# Design review: a nanobody against a putative pterin-4-alpha-carbinolamine dehydratase

The nanobody covers a patch of strands, adjoining loops and a short stretch of helix on a putative pterin-4-alpha-carbinolamine dehydratase from Bacillales. The strands carry a phenylalanine among threonines and charged residues, and the helix presents a tryptophan beside a histidine.

Target sequence: MAERLTDDEIQAALAKVPEWRLEEKTIWRRYRFPSFMEAVGFVNRVAEVAERRNHHPFISLDYKVVTLRLTSWHAGGLTQADFDEAAEFDALYGSAGQA

Starting nanobody: QVQLVESGGGLVQTGDSLRLSCAASGRTSDILYMGWFRQAPGKERELVAAIDLRIGRKYYADFAKGRFTISRDNAKNMLYLRMSSLKPEDTAVYYCAALAAVYDGGRVRFKEYWGQGTQVTVSS

Binder CDR3 lies across target strand residues E23, T26, F58, R69 and T71. CDR2 meets target N54, H56, P57 and H74, while CDR1, CDR3 and the framework share target W73. Numbering is sequential along each chain rather than by an antibody scheme, and every mutation is in the binder. All structures and binding changes are computed, and none has been checked by measurement.

## R109N and F110D

In CDR3, R109 forms a salt bridge with target E23, and F110 rests against target T26, F58, R69 and T71. With both mutations, predicted binding moves sharply downward. The mutant has no reliable pose. Losing the salt bridge and putting a charge in the ring's place could each contribute. The starting sequence remains the working design.

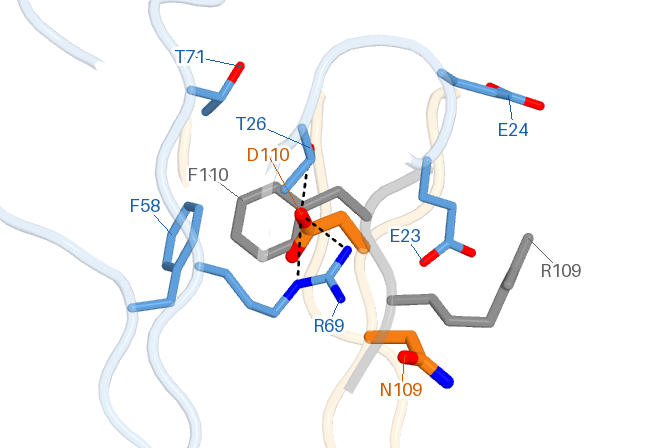
F110D and R109N near target E23, T26, F58 and R69, with old side chains gray, new ones orange and target residues blue. Throughout, dashed lines are the polar contacts of just the one model drawn; a bond that most other predictions lack is treated as absent in the text.

## Y59L and F110E

Binder Y59, in CDR2, touches target H74, and F110 covers the target's strands. Here the pair greatly lowers predicted binding and is dropped. Again no dependable pose emerges. An acid at 110 is common to both mutants so far, suggesting that the site disfavors charge, though neither isolates it.

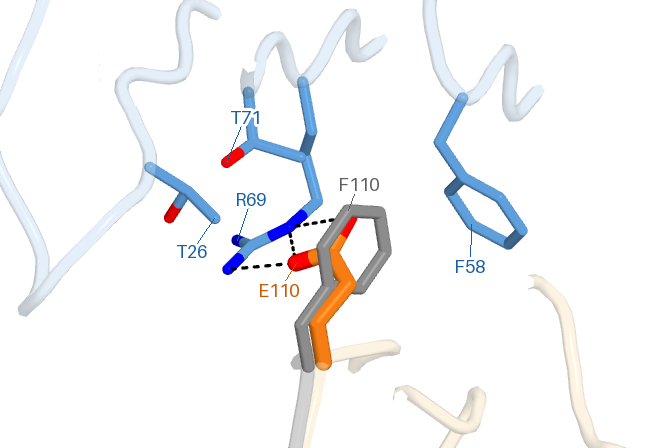
F110E with target T26, F58, R69 and T71.

## I55T and E112D

I55 in CDR2 contacts target H56. E112 in CDR3 lies against target K25 and W73, forming a salt bridge with the first and a hydrogen bond with the second. Modelled binding improves, and this mutant becomes the working design.

T55 keeps its contact, and D112 keeps both polar bonds with less packing, while binder A101 leaves target F58. The shorter acid may hold those bonds at less cost in flexibility, but either mutation could be responsible.

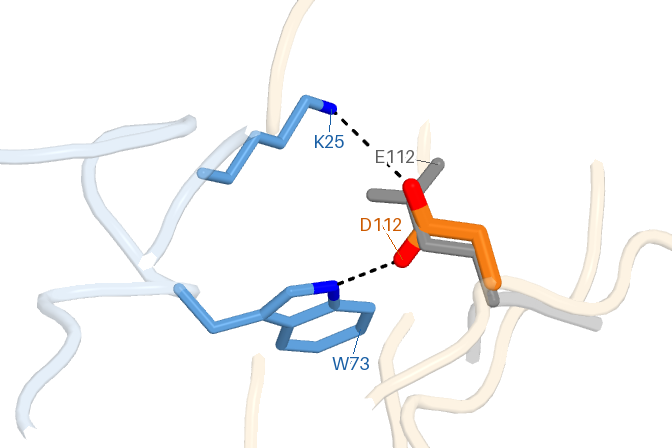
E112D with target K25 and W73.

## Y33E

Y33 in CDR1 sits against target W73. If we introduce glutamate, we expect looser binding, so tyrosine stays. E33 still reaches the tryptophan, and binder A101 regains target F58, but a carboxylate is probably a poorer neighbor for the indole than a phenol ring.

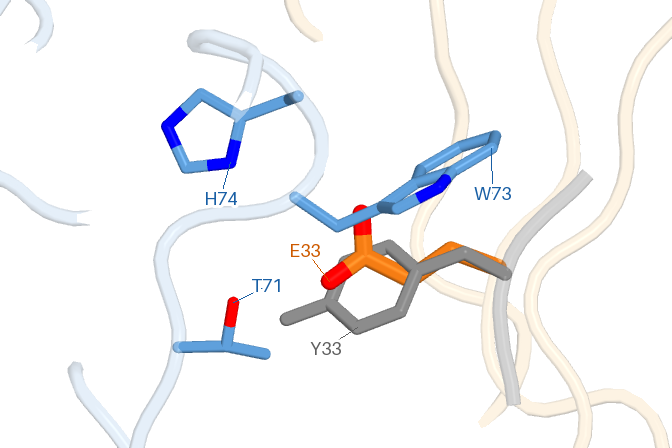
Y33E with target T71, W73 and H74.

## L99V

L99 in CDR3 also leans on target W73. With valine, predicted binding shows no clear shift. The smaller side chain retains the contact, which may be enough, and binder A101 again meets target F58. The working design keeps leucine.

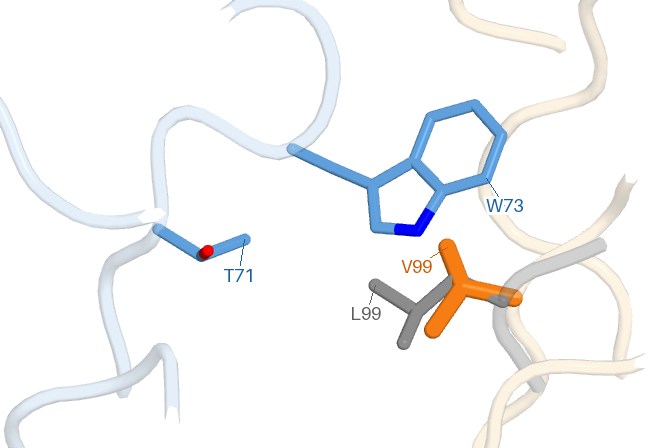
L99V with target T71 and W73.

## G35M and D112E

G35 in CDR1 only grazes target W73, while binder D112 bonds to target K25 and W73. Here the mutations lower computed binding severely, and neither is kept. No convincing complex forms in the model. The starting design accommodates E112, so crowding by methionine is the likelier cause, although it is not tested alone.

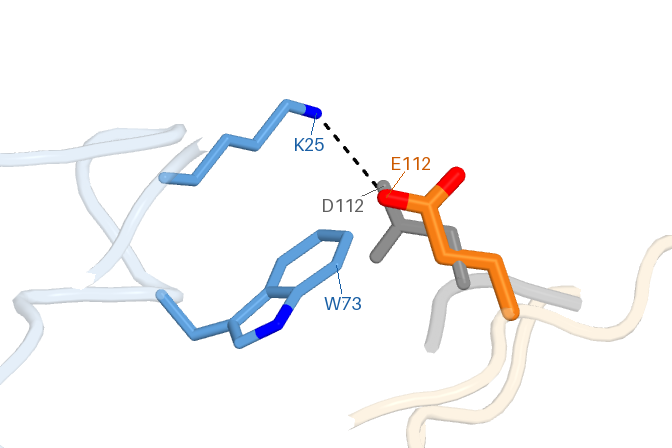
D112E with target K25 and W73.

## L99G

This mutation removes the binder's L99 side chain from beside target W73. Predicted binding holds. G99 scarcely reaches the tryptophan, binder Y59 picks up target M1, and binder V108 loses its backbone hydrogen bond to target R69. Leucine apparently contributes little here, but it stays in the working design.

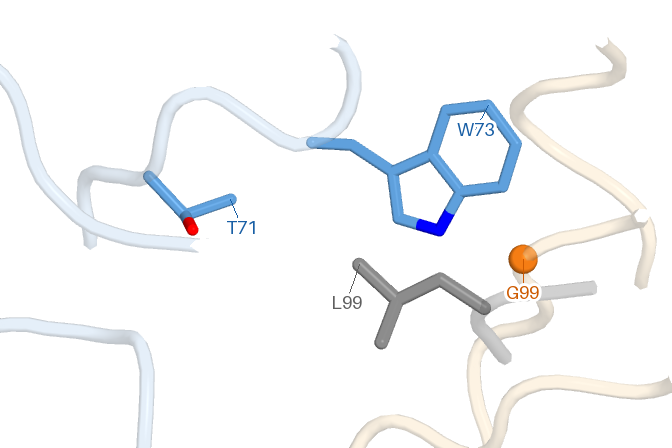
L99G with target T71 and W73.

## Y59W

Binder Y59 lies against target H74. If we introduce tryptophan, we expect tighter binding, and the mutation is carried forward. W59 keeps the same partner, and binder A101 returns to target F58. The broader ring plausibly covers the histidine more fully.

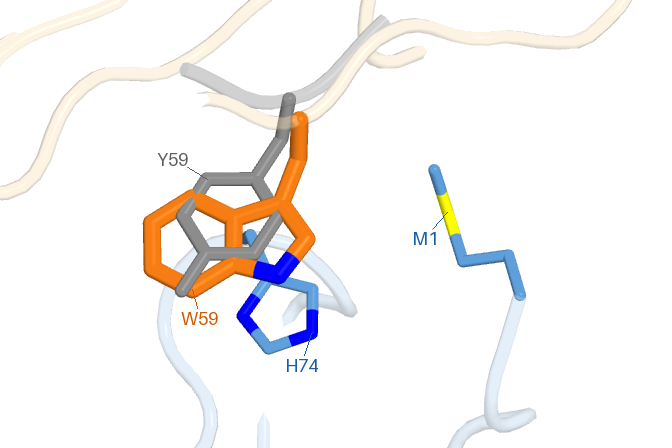
Y59W with target M1 and H74.

## Y33W

The same substitution now comes at binder Y33, which contacts target W73. The predicted direction of binding is downward, so tyrosine remains. W33 touches target W73 and H74, and binder R109 gains a salt bridge with target E24. However, binder A50 loses target H74 and framework L47 loses target M1, suggesting that the larger ring displaces its neighbors.

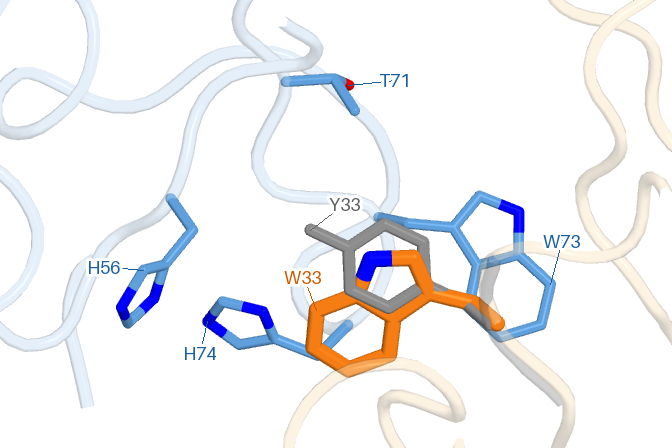
Y33W with target H56, T71, W73 and H74.

## L99Y and F110L

Binder L99 touches target W73, while F110 spans target T26, F58, R69 and T71. Here the pair raises predicted binding and joins the working design.

Y99 reaches target K25, T26, T71 and W73, while L110 keeps target T26 and R69. Binder D112 settles against target K25, and binder R107 no longer sits near the like charge of target R69. Moving the aromatic bulk within CDR3 may improve fit and ease repulsion, but the two mutations' shares cannot be separated.

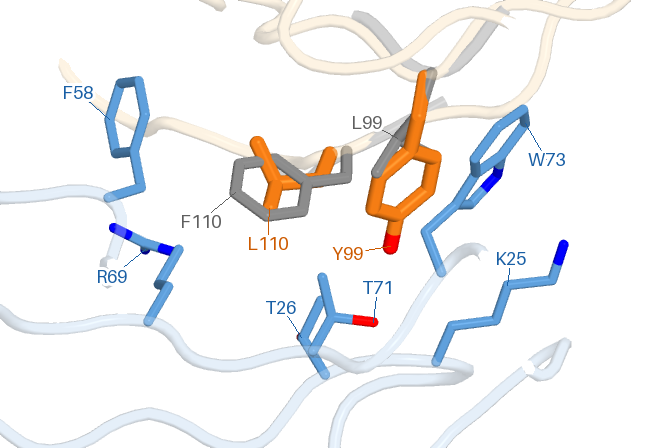
F110L and L99Y with target K25, T26, F58, R69, T71 and W73.

## K58T and V108I

Binder K58, in CDR2, has no lasting contact with the target. V108 in CDR3 touches target F58 and R69, with a backbone hydrogen bond to the latter. Modelled binding holds, and the pair is not adopted. T58 stays disengaged and I108 reproduces valine's contacts, consistent with a conservative exchange.

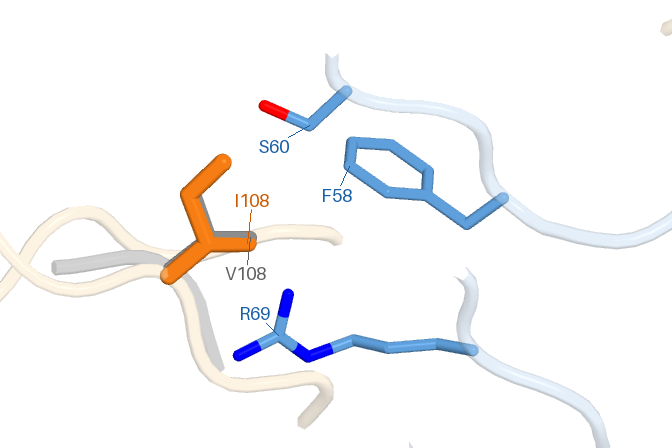
V108I with target F58, S60 and R69.

## A97Y and L110H

In CDR3, A97 abuts target W73, and L110 meets target T26 and R69. If we introduce both mutations, we expect much looser binding, so neither is retained. The model cannot place this mutant reliably. Tyrosine may overfill the alanine's space, histidine may be too polar for 110, or both.

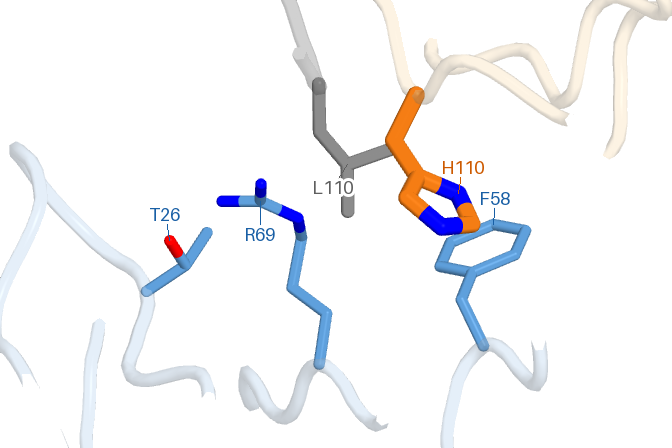
L110H with target T26, F58 and R69.

## R109Y

In the working design, binder R109 now only brushes target E23. With tyrosine, predicted binding moves neither way, and arginine stays. Y109 skims target E23 and R69, so this position appears peripheral. Binder V108 loses packing against target R69, and L110 against target T26 and R69. The contacts do not explain why those losses cost so little.

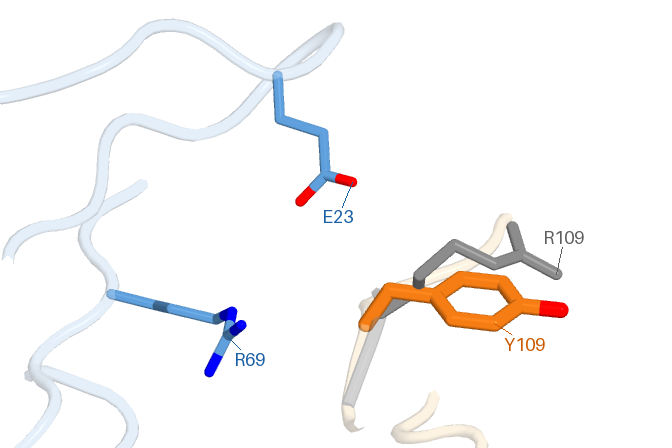
R109Y with target E23 and R69.

## R54Y

Binder R54, in CDR2, lies along target H56 and hydrogen-bonds to the backbone of target H56 and P57. Here tyrosine lowers predicted binding steeply and is not kept. Y54 finds no stable partner, binder A50 loses target H74, and binder Y99 and L110 lose target T26. Arginine's reach and hydrogen-bond donors probably anchor the nanobody on this loop in a way that a rigid ring cannot.

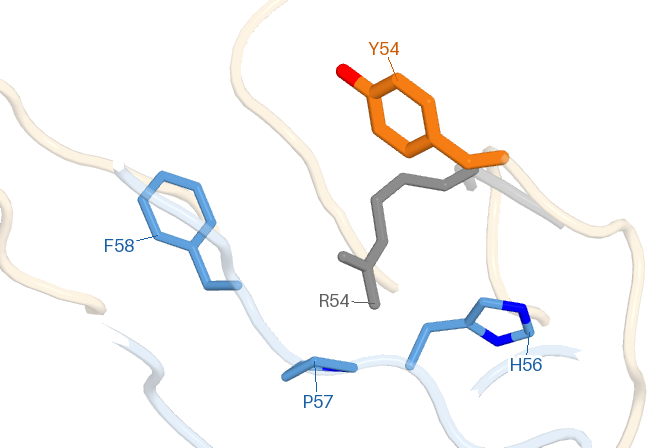
R54Y with target H56, P57 and F58.

## Y99F and A101Y

Binder Y99 contacts target K25, T26, T71 and W73, and A101 in CDR3 touches target F58. Computed binding worsens greatly, and the pair is dropped. F99 retains only target T26 and W73. Y101 still meets target F58, but binder V108 loses that contact, R107 its salt bridge with target E23, and L110 its contact with target R69. The missing hydroxyl, the added bulk or both may unsettle CDR3.

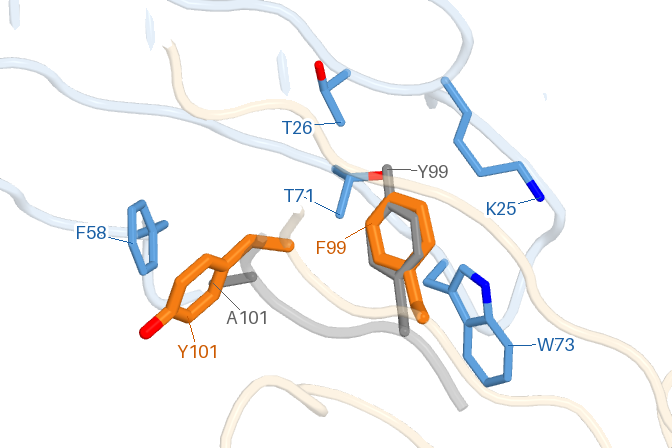
Y99F and A101Y with target K25, T26, F58, T71 and W73.

## A97T and Y99N

Binder A97 and Y99 both touch target W73, with Y99 extending to target K25, T26 and T71. If we introduce this pair, we expect looser binding, so the working design stands. Both new residues contact only the tryptophan, and packing is lost between binder D112 and target K25, and between binder L47 and target M1. Asparagine's shorter reach is a plausible cause, though threonine may contribute.

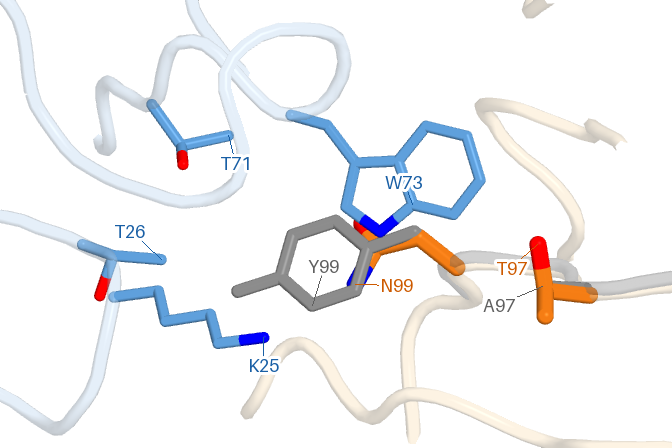
Y99N and A97T with target K25, T26, T71 and W73.

## I55T, Y59W, L99Y, F110L and E112D together

The best design carries these five mutations. It is predicted to bind far better than the starting nanobody, and its interface is modelled with confidence.

Final sequence: QVQLVESGGGLVQTGDSLRLSCAASGRTSDILYMGWFRQAPGKERELVAAIDLRTGRKWYADFAKGRFTISRDNAKNMLYLRMSSLKPEDTAVYYCAAYAAVYDGGRVRLKDYWGQGTQVTVSS

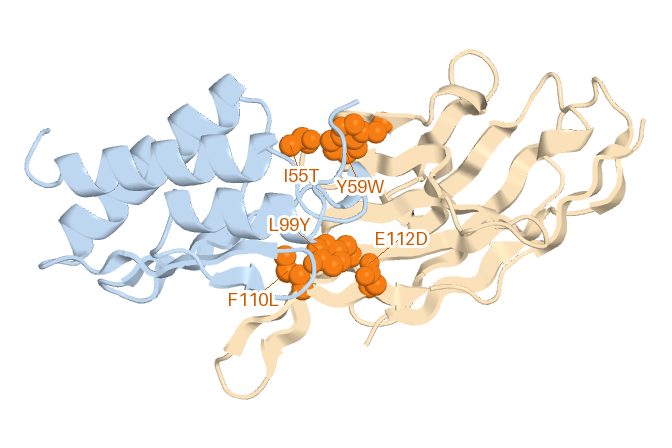
The final complex, with the target pale blue, the binder pale orange and the mutated side chains as orange spheres.

## What the predictions favor

Around target W73 and H74, the predictions favor aromatics sized to their sites: tyrosine at binder 33, tryptophan at 59, and tyrosine at 99 paired with leucine at 110. Binder R54 supplies hydrogen bonds to the target's loop backbone, and D112, adopted alongside T55, links target K25 and W73. Valine or isoleucine at binder 108 covers target F58, while binder 58 and 109 appear tolerant.

The predictions disfavor tyrosine at binder 54 and glutamate or tryptophan at 33. Less certainly, because the evidence comes from paired mutations, they favor keeping binder 35, 97 and 101 small, retaining Y99, and avoiding acidic or polar side chains at 110.